# Shaping a minibinder against a Pseudoalteromonas orphan protein

The target is a putative orphan protein from Pseudoalteromonas, or possibly one domain of it.

Target sequence: MQSIPKEKKLSVLFRLEPGCLGPQGIDHVESFCTFVNSHLHQFYFAELSVIPRFDKSLPEWEYSINQRNLDDAKVGIYLTLFKTDKNSFEEQFEEQLTENIELFFSRTK

The starting binder, a 79-residue miniprotein: MSEEERERERRAREIALFMKEFGDIELADAYFRSPDPEDLEILAAMLNYMREHPEEFTEEEVEELYRTYLRARERVRRQ

This is the structural model for those sequences.
């Protein structure tokens, strides 16, 4: 199996609004991000991570390769190599996120 | 030239330049690991673009991508 070196993979950072976890989301968002980072399905071409969005001036999504930020056009070019696009990729991630929110709260009860 | 061919050439140029900027010509096999017939067309178009632009691409880079093309072609033919 051919692999892409870590420093050549797309790094995908998602900042999660605490309100996505409900009215008490601020109390859970840090532990949820720790939880979800161990449960996300990683792609062989991308590494995903989630952190809380405490600073609303920062974007929800950040994409980079080797610590160099990519604009939307470059993200699109990279993802087409793996037969996907930015919208489809983000939808898959958001589906995982929703499933993990449900799992996270079901485990605490 | 058809619209499909024109789009393929644009995409091939974009991919070739992207791979050059991020130092990834040698990783072409990883990018085209499960090739289909359209990938062969893209790789051929990339080779044509690179050969036409020796100011951007070395002969070594062209040869490297050509080997990726040959391997991808063999994989597609075996299916």
């Amino acid at each position: 199996m051919q692999s892409i070196p870590k420093e050549k993979k797309l790094s995908v950072l998602f900042r999660l609004e605490p309100g996505c976890l409900g009215p008490q989301g601020i109390d859970h968002v840090e532990s949820f991000c720790t939880f979800v980072n161990s449960h996300l399905h990683q792609f062989y071409f991308a590494e995903l991570s989630v952190i809380p969005r405490f600073d609303k001036s920062l974007p929800e999504w950040e994409y980079s390769i080797n610590q160099r930020n990519l604009d939307d056009a470059k993200v699109g070019i990279y993802l087409t190599l793996f037969k996907t696009d930015k919208n489809s990729f983000e939808e898959q991630f958001e589906e995982q996120l929703t499933e993990n929110i449900e799992l996270f709260f079901s485990r605490t009860k | 030239m058809s619209e499909e061919e024109r789009e393929r050439e644009r995409r091939a140029r974009e991919i070739a330049l992207f791979m050059k900027e991020f130092g990834d010509i040698e990783l072409a096999d990883a990018y085209f690991r499960s090739p289909d017939p359209e990938d062969l067309e893209i790789l051929a178009a990339m080779l044509n673009y690179m050969r036409e632009h020796p100011e951007e691409f070395t002969e070594e880079e062209v040869e490297e991508l050509y080997r990726t093309y040959l391997r991808a072609r063999e994989r597609v033919r075996r299916q």

The target's site includes a helical face bearing Lys74, Ile77, Tyr78, Leu81 and Phe82. Loops contribute the N-terminal stretch from Met1 to Lys8, along with Tyr44, Ile65, Arg68, Leu70 and Lys83.

All structures here are predicted, and every verdict on binding is computed from them, not measured. Each round makes two changes to the reference, the best binder so far.

## The binder's loop and neighboring helices

What happens with Phe32Ile in the loop and Asp39Ser in the second helix? The modelled interface deteriorates sharply. Phe32 rests against target Leu81, whereas isoleucine finds no lasting partner, and uncharged serine gives up Asp39's salt bridge to target Lys83. Either loss could be responsible.

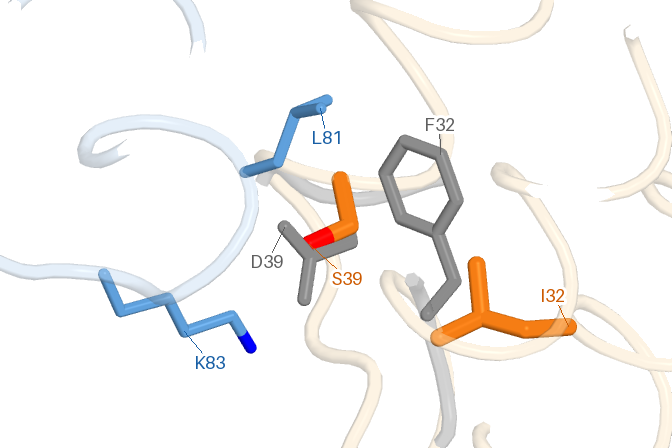
Phe32Ile and Asp39Ser beside target Leu81 and Lys83, with old side chains gray, new ones orange and target residues blue. Only one of the repeated predictions is pictured each time, with dashes for its possible hydrogen bonds; some don't hold up in repeat predictions, and the text doesn't count them.

How about Phe22Ser in the first helix, with Ala30Val in the loop? This is predicted to weaken binding greatly. Phe22 lies against target Ile65, Arg68, Leu70 and Lys74, all of which small, polar serine abandons. Valine trades Ala30's contact with target Gln2 and backbone hydrogen bond with Tyr44 for the target's Ile4 and Pro5.

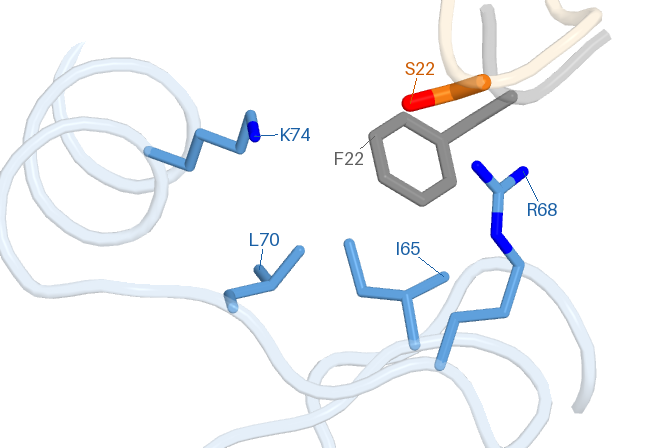
Phe22Ser with target Ile65, Arg68, Leu70 and Lys74.

What do Phe22Tyr and, in the loop, Tyr31Leu do? The modelled interface again deteriorates badly. Tyr22 keeps phenylalanine's partners, so its contacts reveal no fault. Leu31 retains target Leu81 and Phe82 but loses Ile4, suggesting that the longer ring helps span the site.

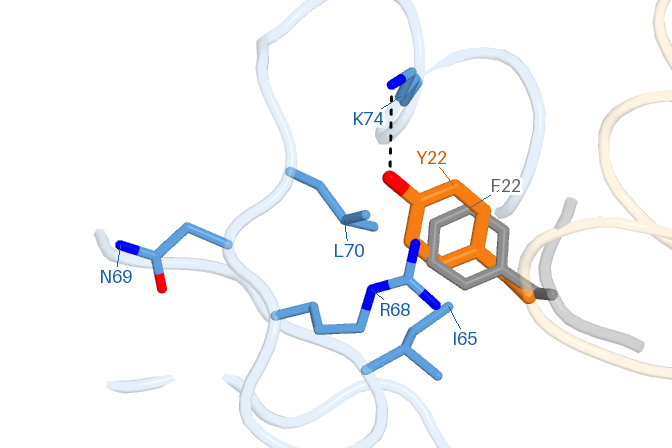
Phe22Tyr with target Ile65, Arg68, Asn69, Leu70 and Lys74.

Where do Arg11Leu, in the first helix, and Tyr31Pro lead? Predicted binding becomes much weaker. Leucine settles against target Thr80, which arginine only grazes. Proline, however, loses target Ile4 just as Leu31 does, and its rigid backbone may also distort the loop.

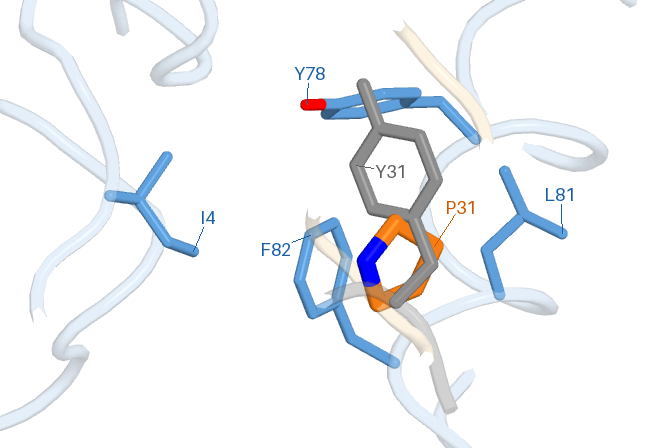
Tyr31Pro with target Ile4, Tyr78, Leu81 and Phe82.

And Phe22Ala with Ala30Leu? The modelled interface suffers a large decline. Ala22 makes a backbone hydrogen bond with target Lys8, but a methyl group cannot cover the surface the ring did. Leu30 exchanges alanine's partners for target Pro5.

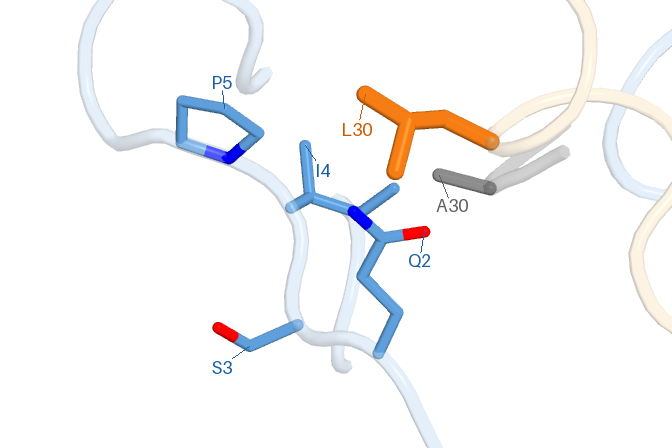
Ala30Leu with target Gln2, Ser3, Ile4 and Pro5.

How does the binder take Phe18Leu in the first helix and Asp36Asn in the loop? The pair is predicted to weaken binding severely. Leu18 keeps target Lys74, Ile77 and Tyr78 but no longer reaches Ile65 or Leu70. Neutral asparagine forfeits Asp36's salt bridge to target Lys83. With the starting design still the reference, both rounds that remove an acid near that lysine have lost ground.

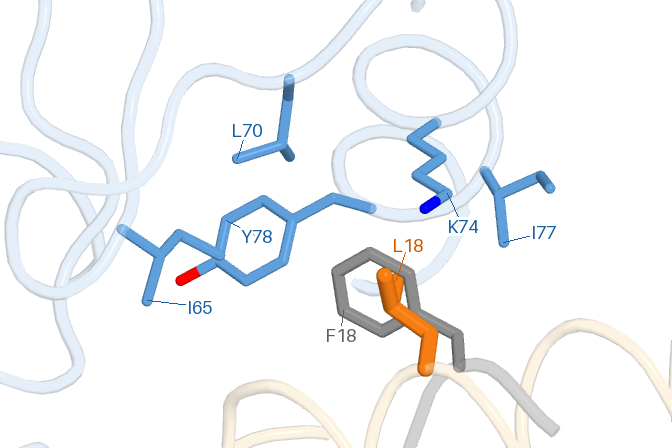
Phe18Leu with target Ile65, Leu70, Lys74, Ile77 and Tyr78.

## Around the target's N-terminal stretch and Arg68

What follows from Asp24Leu and Ala30Ile, both in the loop? The modelled interface improves, and this design becomes the reference. Leu24 replaces a salt bridge to target Lys8 with nonpolar contact against that lysine and Tyr78. Ile30 leaves target Gln2 and Tyr44 for Ile4. Burying more hydrophobic surface plausibly outweighs the lost polar bonds, though neither change is tested alone.

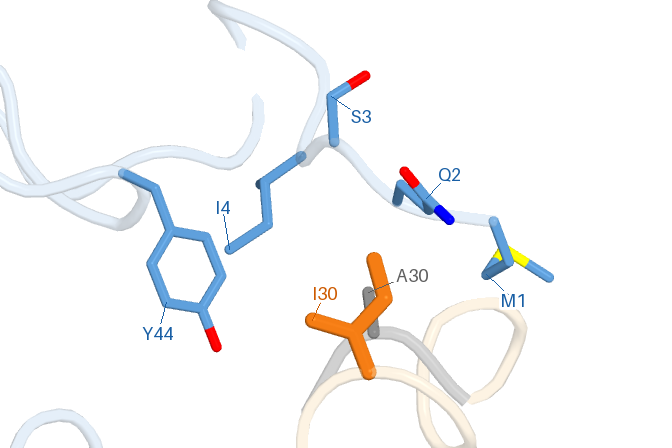
Ala30Ile with target Met1, Gln2, Ser3, Ile4 and Tyr44.

Now what of Glu14Arg, in the first helix, with Leu24Ile? These are predicted to weaken binding. Position 14 only brushes target Ile77, before and after. Ile24 keeps target Lys8 but loses Tyr78. Its branching near the backbone may fit less well, or the added positive charge may be unwelcome near this lysine-rich site.

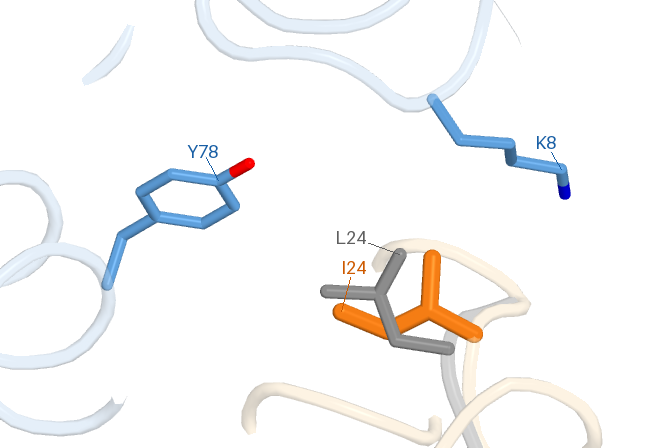
Leu24Ile with target Lys8 and Tyr78.

What comes of Glu21Asp in the first helix and Ile30Met? They are predicted to strengthen binding, and both enter the reference. The shorter Asp21 keeps the salt bridge and backbone hydrogen bond with target Arg68 but drops a bridge to Lys74. Flexible Met30 reaches target Gln2 as well as Ile4. Next door, binder Tyr31 now meets the target's Ile4 and Tyr78 and hydrogen-bonds to its Lys8 backbone, so the loop may be better seated, although Leu24 loses target Tyr78.

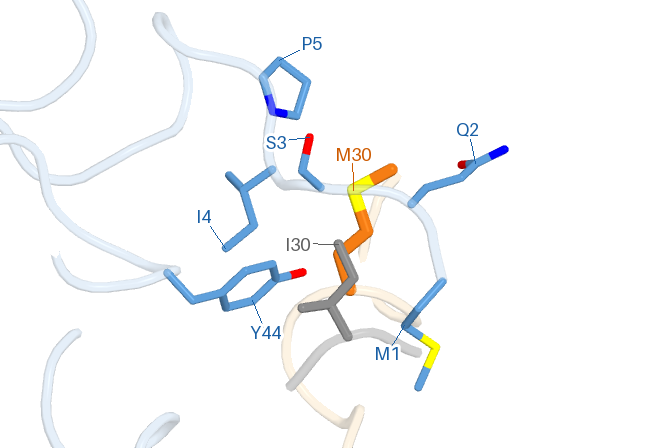
Ile30Met with target Met1, Gln2, Ser3, Ile4, Pro5 and Tyr44.

Suppose we try Glu14Leu and Asp21Glu? The modelled interface holds about level, and the reference stays. Leu14 remains marginal to target Ile77, while Glu21 restores the bridge to target Lys74. Either acid seems to serve at 21, hinting that Met30 drives the previous gain.

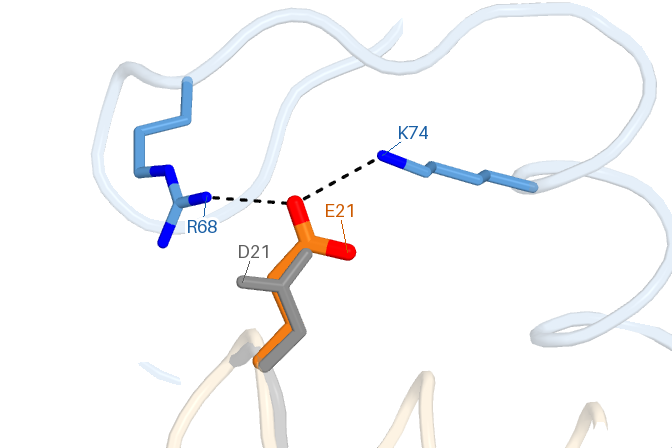
Asp21Glu with target Arg68 and Lys74.

## The binder's aromatic residues and their surroundings

What results from Tyr31Gly and Arg33Ala in the loop? The modelled interface deteriorates. Glycine gives up tyrosine's contacts with target Ile4, Tyr78, Leu81 and Phe82, plus the hydrogen bond to Lys8. Arg33 only skims target Met1 and Gln2, and alanine has no regular partner, so the missing ring is the likelier cause.

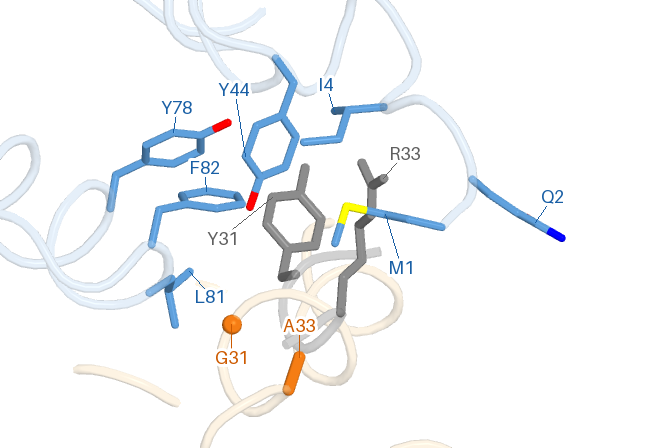
Tyr31Gly and Arg33Ala with target Met1, Gln2, Ile4, Tyr44, Tyr78, Leu81 and Phe82.

How do Phe18Tyr and Leu24Lys fare? Predicted binding falls steeply. In the reference, Phe18 sits against target Leu70, Lys74, Ile77 and Tyr78, and Leu24 against target Lys8. The variant cannot be placed reliably, so its contacts are unknown. Repulsion between the new lysine and target Lys8 is only a guess.

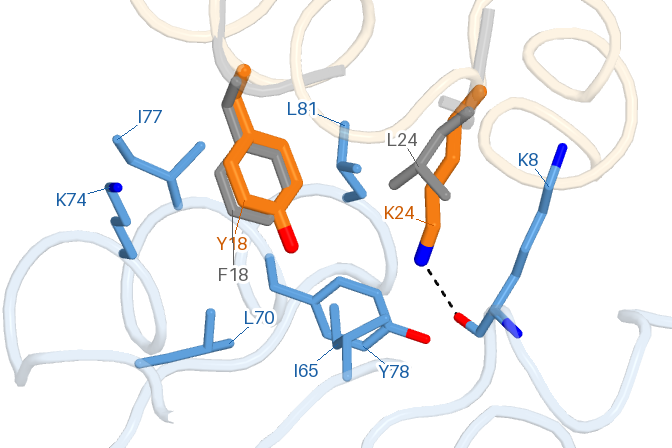
Phe18Tyr and Leu24Lys with target Lys8, Ile65, Leu70, Lys74, Ile77, Tyr78 and Leu81.

What if Phe18Tyr comes with the loop change Leu27Glu instead? The modelled interface deteriorates heavily here too. Glu27 keeps leucine's contacts with target Pro5 and Lys8 and adds a salt bridge to the latter, while Tyr18 loses target Leu70. The two rounds together suggest that a hydroxyl suits this largely nonpolar patch poorly.

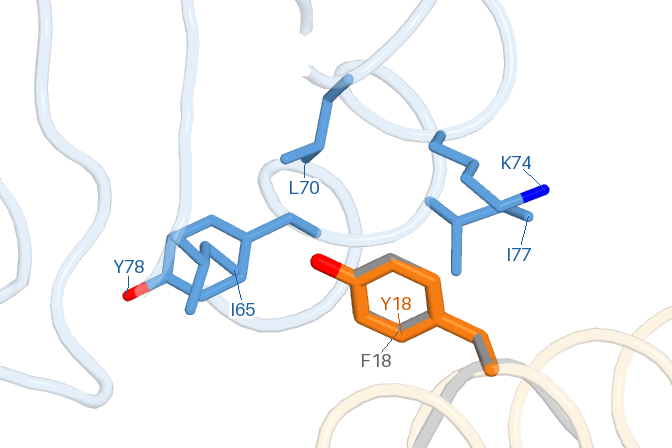
Phe18Tyr with target Ile65, Leu70, Lys74, Ile77 and Tyr78.

What is the effect of Glu14Lys with Phe22Ile? Binding is predicted to weaken a great deal. Position 14 stays peripheral. Ile22 keeps target Ile65 and a backbone hydrogen bond with Lys8, but loses Arg68, Leu70 and Lys74. Hydrophobicity alone seems insufficient without the broad ring.

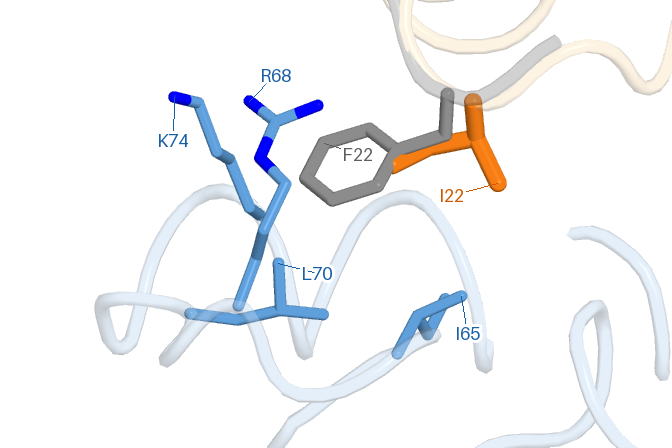
Phe22Ile with target Ile65, Arg68, Leu70 and Lys74.

And Phe18Ser with Asp21Glu? A large deterioration of the modelled interface follows. Serine keeps only a faint contact with target Ile77. Glu21 bridges target Arg68 and Lys74, though without the backbone hydrogen bond. Since it was tolerated earlier, the vacated space at 18 is the probable cause.

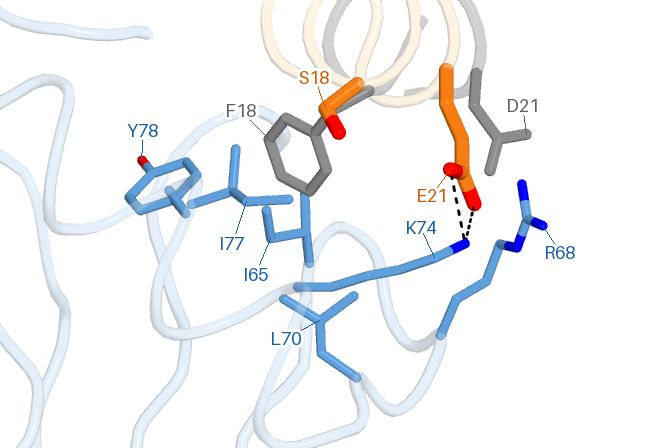
Phe18Ser and Asp21Glu with target Ile65, Arg68, Leu70, Lys74, Ile77 and Tyr78.

What do we get from Leu27Met and Arg33Gln? The modelled interface improves, and both are carried forward. Met27 preserves the contacts with target Pro5 and Lys8. Unlike arginine, Gln33 nestles against target Met1 and Gln2 and hydrogen-bonds to the Gln2 backbone. Binder Glu26 also gains a salt bridge to target Lys8, and binder Leu24 reaches target Ile65. The benefit may therefore be spread along the loop.

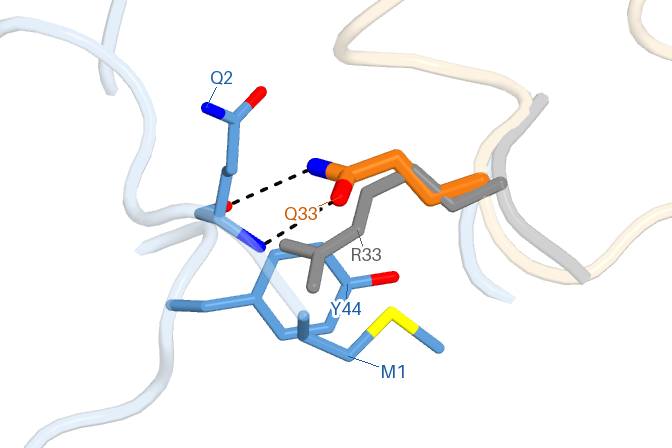
Arg33Gln with target Met1, Gln2 and Tyr44.

How does that reference respond to Phe18Trp and Tyr31Arg? The pair is predicted to weaken binding drastically. Tryptophan, despite its size, loses target Leu70 and Tyr78. Arg31 hydrogen-bonds to the target's Leu81 backbone, but abandons its Ile4, Lys8, Tyr78 and Phe82 and brings a positive charge close to its Lys83.

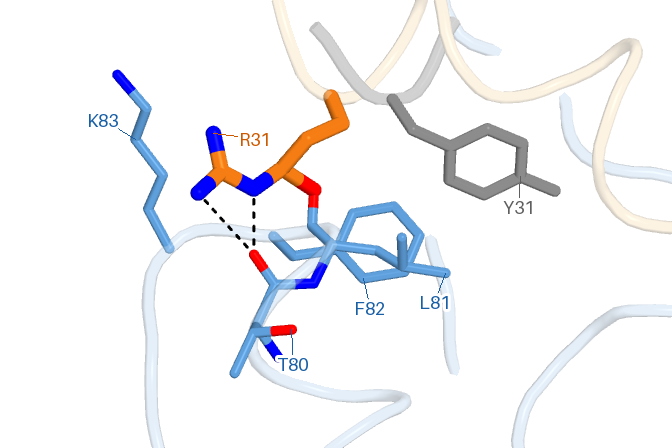
Tyr31Arg with target Thr80, Leu81, Phe82 and Lys83, the old binder superimposed on the new pose.

## What this target wants

The best design overall carries Glu21Asp, Asp24Leu, Leu27Met, Ala30Met and Arg33Gln. Its interface is confidently predicted and ranks far above that of the starting design.

Final sequence: MSEEERERERRAREIALFMKDFGLIEMADMYFQSPDPEDLEILAAMLNYMREHPEEFTEEEVEELYRTYLRARERVRRQ

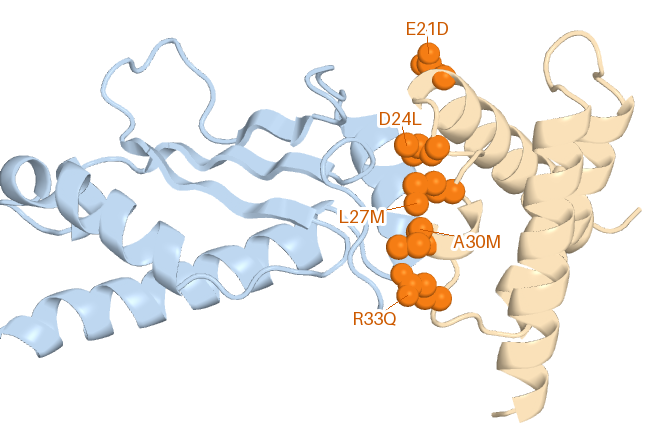
The whole final complex, with the target pale blue, the binder pale orange and side chains that differ from the start as orange spheres.

The predictions favor an aromatic core of binder Phe18, Phe22 and Tyr31, covering the target's helical face and its Ile4, Ile65 and Leu70. Every round replacing one of them loses ground, even with another aromatic, although paired changes leave individual blame uncertain.

Around that core, they favor nonpolar binder side chains along the target's N-terminal stretch, with leucine at 24 and methionine at 27 and 30, plus a hydrogen-bonding glutamine at 33. Binder Phe32 is worth keeping against target Leu81. Acids suit binder position 21, facing target Arg68, and positions 26, 36 and 39, facing target Lys8 and Lys83.

The models argue against shrinking or enlarging the core rings, neutralizing the acids near target Lys83, or placing positive charge beside the target's lysines.